The binder covered a stretch of the CRISPR-associated endoribonuclease Cas2 from Alphaproteobacteria that is made mostly of β-strands. This surface offers a strand edge for backbone pairing, hydrophobic side chains beside it, and a patch with exposed aspartates.

Target sequence: MRHLSGYRIVWLMVLFDLPVMTPEERRAANGFRNYLLDEGFQMAQFSVYLRCTPSKEAASAYVRRIESAVPSDGKVDILQFTDRQYENIICFREGARCRTTKTSATAPFLTGFVSVSAKKMAQKAFP

Starting design, an 85-residue minibinder: DNIQGMIIGDIIVVKFEYGVLIIYNVKEGSLIVRISRKNLSDEIKRKIDDIARKAKEEAKKVSDDKEKVVNIFIRAAREIEKLIQ

Predicted complex (target, then binder):
Amino acid sequence: MRHLSGYRIVWLMVLFDLPVMTPEERRAANGFRNYLLDEGFQMAQFSVYLRCTPSKEAASAYVRRIESAVPSDGKVDILQFTDRQYENIICFREGARCRTTKTSATAPFLTGFVSVSAKKMAQKAFP
Amino acid sequence: DNIQGMIIGDIIVVKFEYGVLIIYNVKEGSLIVRISRKNLSDEIKRKIDDIARKAKEEAKKVSDDKEKVVNIFIRAAREIEKLIQ
């Protein structure tokens, strides 16, 4: 029996760009990476980390903690999306569509991301 | 081996390893361009603005074909990357 859709998994994708020119900056960047790993995120690729959460409320809590953990001068963007959006992500490498596999069940770590809102995007708006 | 572009529902994400991030919402027509390079000249900033503006207008014309949209922004990101190298 299908249960009512009162629960909705929310995926979080964290994209970051942190300075690493000095030893202090490298230490801070590694600390933030370790913070994400400790919070249950997994690396999808360099500077891109993923975690699913059981609800919008849980996702918001993660976002608030991440905002507090961002190193000074660091830039972090957080995307939120549904599990259905996760399943339907299309990825591109070198301008060509990536063929992840013909069987979608084999690599949950590799398949990608679907739009939610780009809220909590702490970045400069471009005129 | 890094993924350069993604279609996530109505969101297009283009991320180049060397400091270009583009996020475009095809339904809202909103565009965010983030450049990690500091100390860009005003001339380079204007060129980046022109590239972004042209890419946004191009993407609006083909907004029903998200694969074309992602490729427009991959090309724009590549142009920007050449300016900031």

All structures were computed, and every effect on binding was judged from a predicted interface rather than measured.

At the start, the binder's first strand paired with target I90 and F92, while its later strands faced target L15, D17 and D77. Each design below added binder mutations to the best design so far.

## Design 1: N25D

N25D gave a large predicted gain and was carried forward. Neither residue at this third-strand position made a lasting target contact. The binder shifted on the target, but direct contacts did not explain the gain.

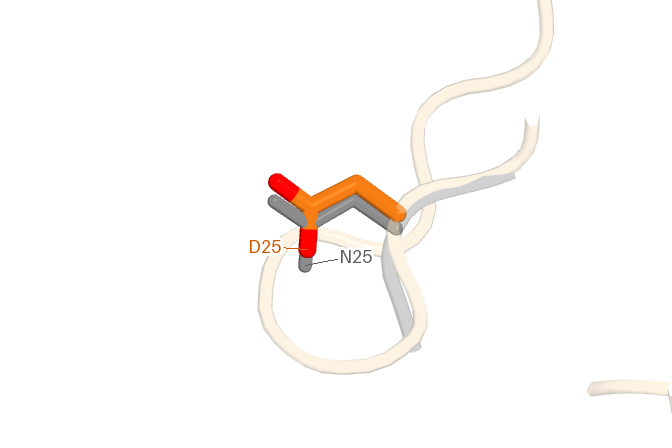
N25D, with the old side chain gray and the new one orange; target residues, blue in other close-ups, are too distant to appear. Each close-up shows one of several predicted models, with close polar atoms joined by dashes; some don't hold up in repeat predictions, and the text doesn't count them.

## Design 2: N2D/G5L/L21N

N2D/G5L/L21N was predicted to impair binding severely and was dropped. Binder N2 had rested against target Q45, G5 had paired with target F92, and L21 had touched target D77. The mutant could not be placed reliably. Leucine may have crowded the strand pairing, though its effect was not isolated.

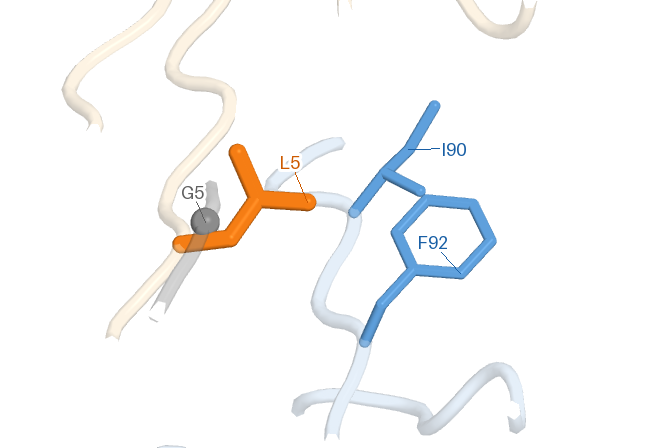
G5L beside target I90 and F92.

## Design 3: D1S/Q4D/N71K

D1S/Q4D/N71K was a better predicted binder and became the best design so far. Binder D1 had only grazed target R93, whereas S1 lay against it and formed hydrogen bonds. D4 kept glutamine's bonds to the target backbone at F92 and E94, added one at G95 and contacted R93. Binder position 71 remained marginal. The richer N-terminal network plausibly helped, but no single mutation could be credited.

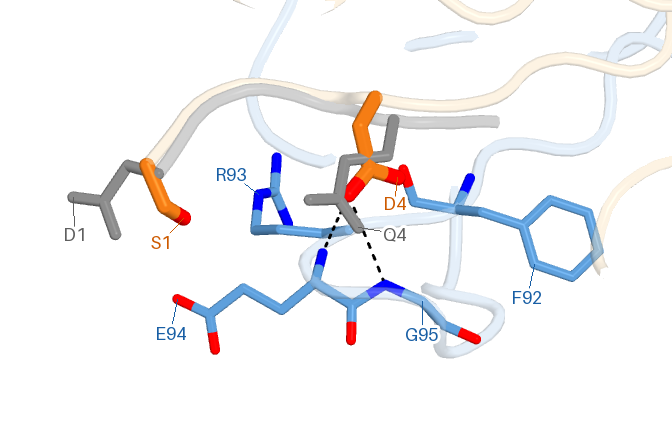
Q4D and D1S with target F92, R93, E94 and G95.

## Design 4: I32Y/V33I

I32Y/V33I, in the fourth strand, was predicted to improve binding and was kept. Binder I32 had made no stable contact, but Y32 reached target A122 and hydrogen-bonded to D77. Binder position 33 gave up its packing against target F126 and only brushed A125.

Nearby, binder K15 and R34 gained salt bridges to target D17, and R34 bonded to the target L15 backbone, while some packing against target S47 and D77 disappeared. The pair may have helped by reorganizing the polar contacts around both aspartates.

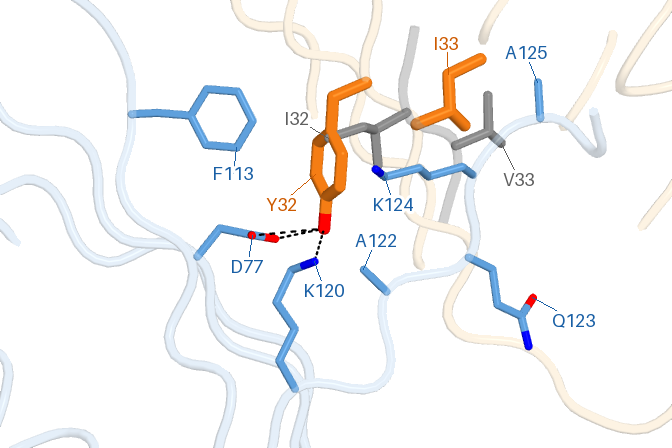
I32Y and V33I with target residues including D77, A122 and A125.

## Design 5: E67Y

E67Y was predicted to be harmless but offered no advantage, so it was not kept. In the second helix, glutamate had touched target F92 and formed a salt bridge with R97. Tyrosine replaced the bridge with a hydrogen bond and also reached target I90, while the binder's N-terminus lost some packing. These changes may have cancelled out.

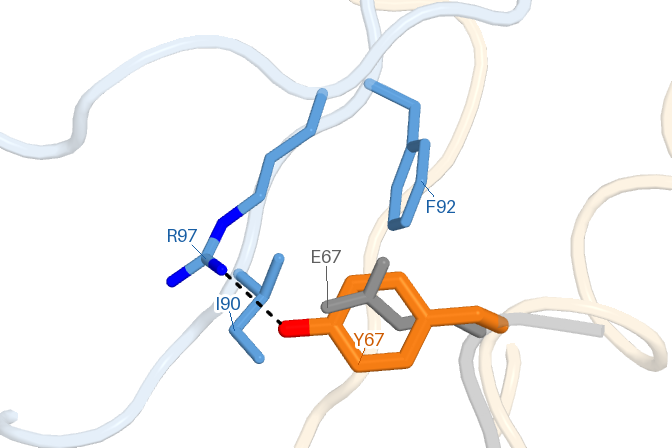
E67Y with target I90, F92 and R97.

## Design 6: L21N/S36Q

L21N/S36Q brought a predicted loss and was discarded. Binder position 21 traded packing against target L15 and D77 for a hydrogen bond to D17. Binder Q36 still touched that aspartate but lacked serine's bond to it, and R34 lost its bond to the target backbone. The new polar contact apparently did not repay these losses.

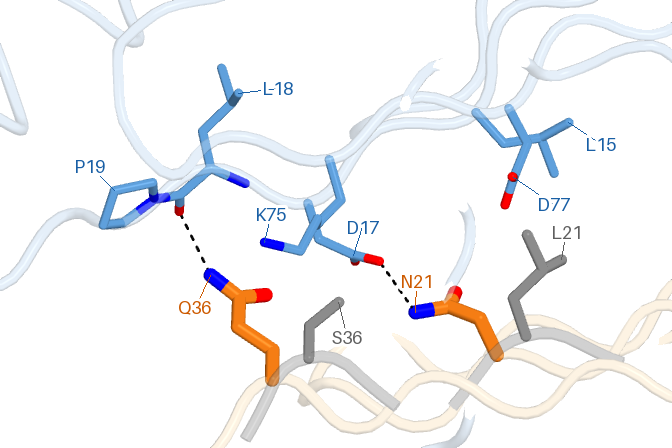
S36Q and L21N with target residues including L15, D17 and D77.

## Design 7: N2Y/K15I/D49M

N2Y/K15I/D49M was expected to hurt binding and was set aside. Binder K15 had formed a salt bridge with target D17 and hydrogen bonds with S47 and the F16 backbone, whereas isoleucine kept only the packing against target L15. Binder Y2 contacted target R93 and E94 instead of Q45, and M49 stayed against target F126. Losing lysine's charged tip was a likely cause, though it was not tested alone.

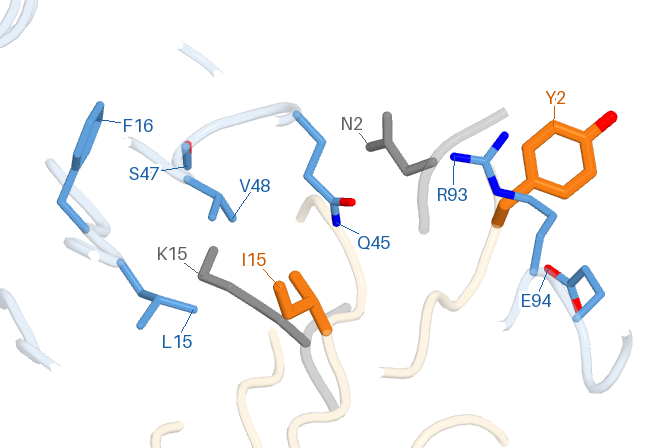
K15I and N2Y with target residues including L15, F16, Q45, S47 and R93.

## Design 8: R34Y

R34Y made a far poorer predicted binder, so arginine stayed. It had bridged target D17 and D77 and bonded to the L15 backbone, while tyrosine only lay against target K75. Binder K15 and Y32 also lost their bonds to the aspartates, suggesting that the long, positive arginine organized the whole patch.

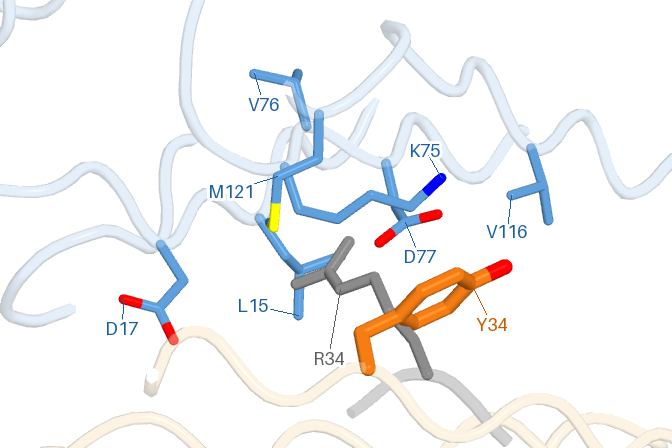
R34Y with target residues including L15, D17, K75 and D77.

## Design 9: M6S

M6S caused a large predicted loss and was dropped. The first-strand methionine had nestled against target M13 and I89, and with serine no dependable binding arrangement emerged. A short polar side chain probably could not cover this hydrophobic spot.

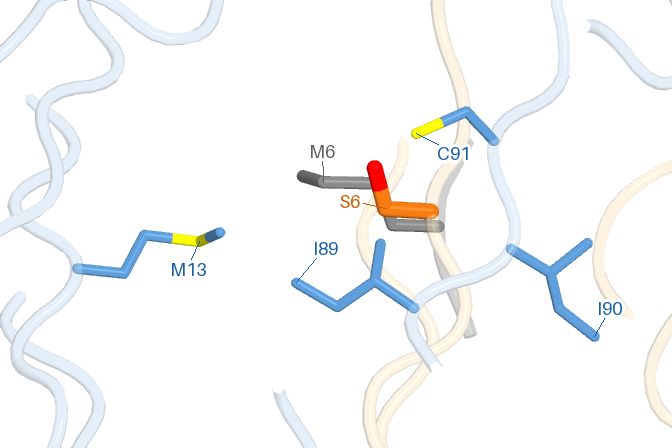
M6S with target M13, I89, I90 and C91.

## Design 10: G5P

G5P was predicted to be very harmful, and glycine remained. Proline kept a backbone bond with target F92 and packed against it, but the binder moved, losing N-terminal contacts with target Q45 and R93. The rigid ring probably distorted the paired strand.

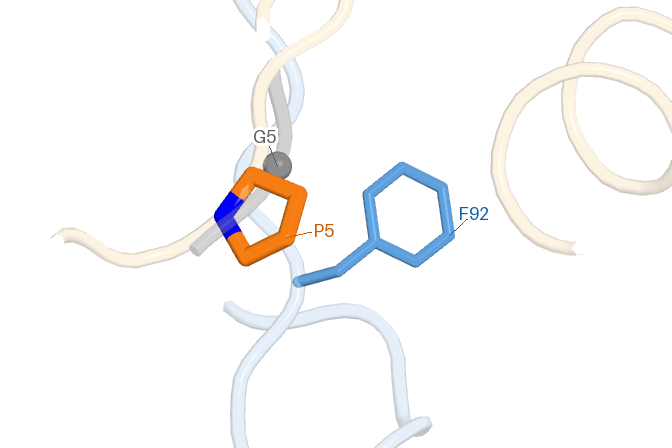
G5P beside target F92.

## Design 11: D4E

D4E left predicted binding about the same and was not adopted. Glutamate preserved the backbone pairing with target F92 but lost the contacts with R93 and E94. The backbone thus seemed more important here than the length of the acidic side chain.

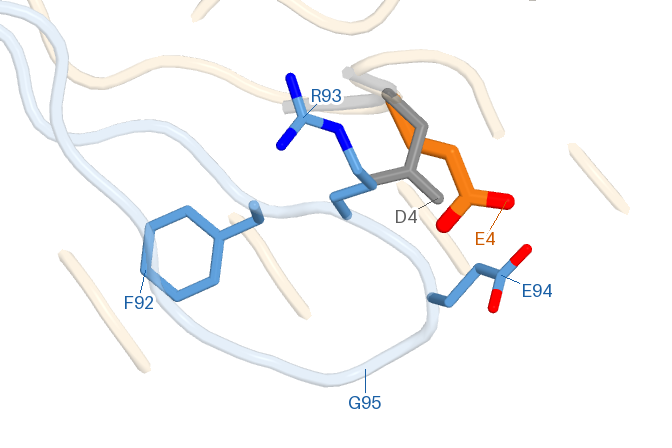
D4E with target F92, R93, E94 and G95.

## Design 12: I3L/I7K

I3L/I7K was expected to hurt badly and was discarded. Binder I3 had contacted target Q45 and C91, and I7 had paired with target I90 while lying against I90 and F92. The mutant's placement was uncertain. A charge on that hydrophobic edge seemed the likelier problem, although I3L may have contributed.

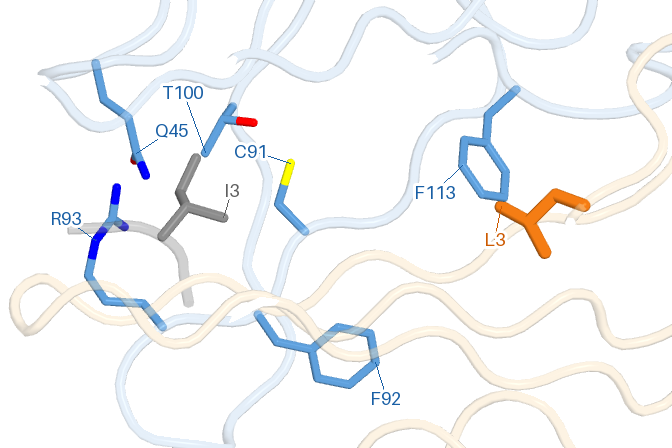
I3L, laid onto the earlier design's pose, with target residues including Q45 and C91.

## Design 13: E28Y

E28Y was predicted to be neutral and was not kept. Neither side chain at this loop position engaged the target consistently. Binder S1 lost its backbone bond to target R93 at no evident cost.

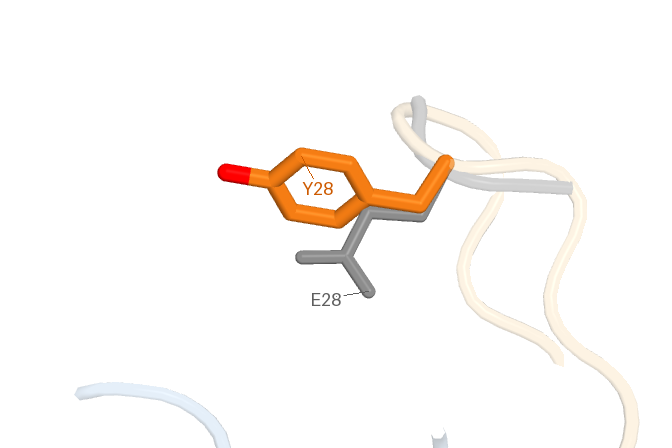
E28Y, with the old binder laid onto the new pose and no target residue near enough to draw.

## Design 14: R34N

R34N was predicted to impair binding and was dropped. Asparagine touched target K75 and hydrogen-bonded to D77, but arginine's salt bridges were gone, and binder K15 lost its bonds to target F16 and D17. The surviving link to D77 may explain why the loss was milder than with tyrosine.

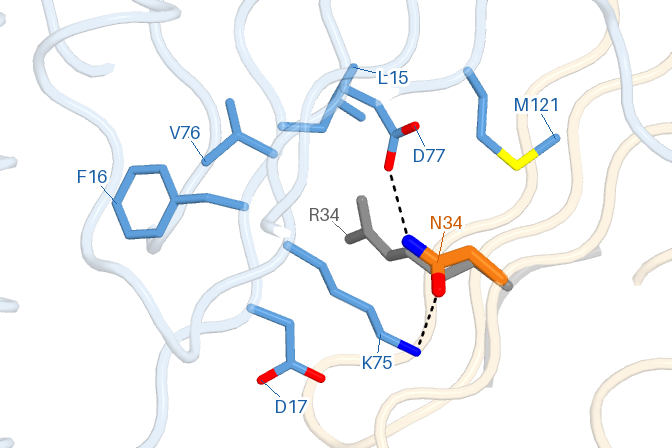
R34N with target residues including F16, D17, K75 and D77.

## Design 15: I3K/G19H/K71Q

I3K/G19H/K71Q produced a large predicted loss and was set aside. Binder K3 retained the contacts with target Q45 and C91 and added C98. H19 lost glycine's faint contact with target D17, Q71 bonded to the target G95 backbone, and S1 lost its backbone bond to target R93. These modest changes did not explain so large an effect.

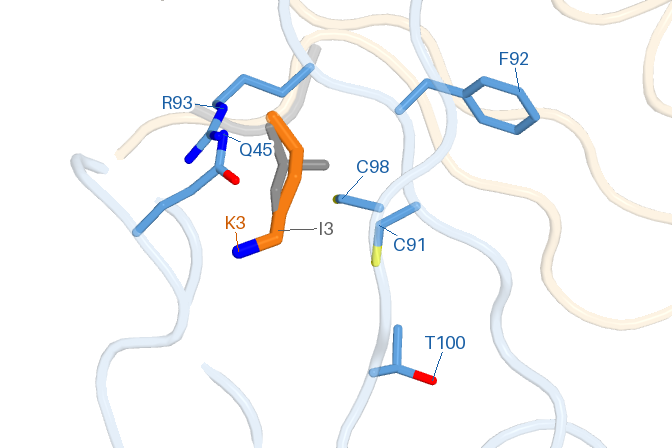
I3K with target residues including Q45, C91 and C98.

## Design 16: D10S

D10S made no appreciable difference to predicted binding, and aspartate stayed. This fitted a loop position where neither residue held a target contact.

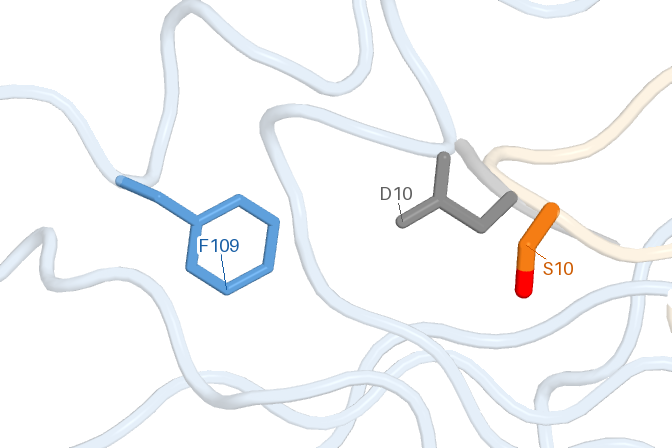
D10S with target F109.

## Design 17: V70Y

V70Y was a much poorer predicted binder and was dropped. Both residues, in the second helix, sat against target F92, so the contacts alone gave no explanation. Tyrosine may have been too bulky for the space.

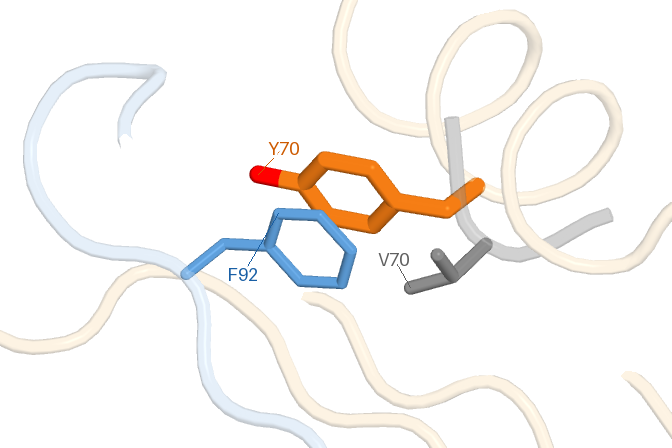
V70Y beside target F92.

## What the predictions favored

Design 4 was the best overall. It carried D1S/Q4D/N25D/I32Y/V33I/N71K, had a confidently modelled interface, and was a far better predicted binder than the start.

Final sequence: SNIDGMIIGDIIVVKFEYGVLIIYDVKEGSLYIRISRKNLSDEIKRKIDDIARKAKEEAKKVSDDKEKVVKIFIRAAREIEKLIQ

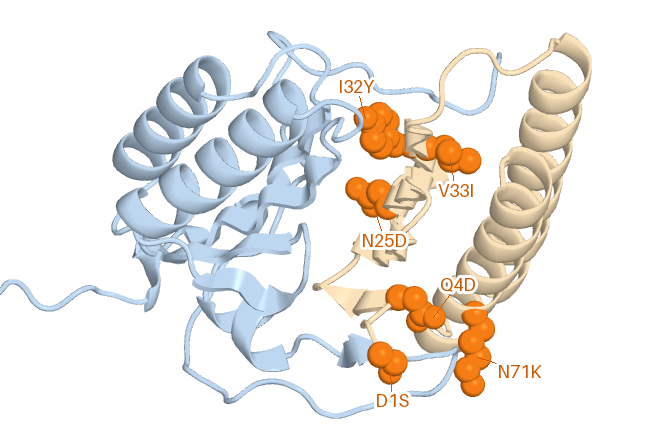
The final complex, with the target pale blue, the binder pale orange and side chains that differ from the start as orange spheres.

Along the target's I90–F92 edge, the predictions favored a paired binder strand with glycine at position 5 and hydrophobic side chains at 3, 6 and 7, backed by a compact valine at 70. At target D17 and D77, they favored positive binder residues, R34 and K15, surrounded by hydrophobic L21 and the hydroxyls of Y32 and S36. Single mutations supported G5, M6, R34 and V70, as well as D25 despite its lack of steady contact. The other preferences, including the pairing of S1 with an acidic residue at 4, rested on combined mutations.

Binder positions 10, 28 and 67 tolerated the substitutions tried. The predictions argued against proline at 5, a small polar residue at 6, a bulky aromatic at 70 and loss of the charge at 34. More tentatively, they also disfavored lysine at 3 or 7 and a nonpolar residue at 15.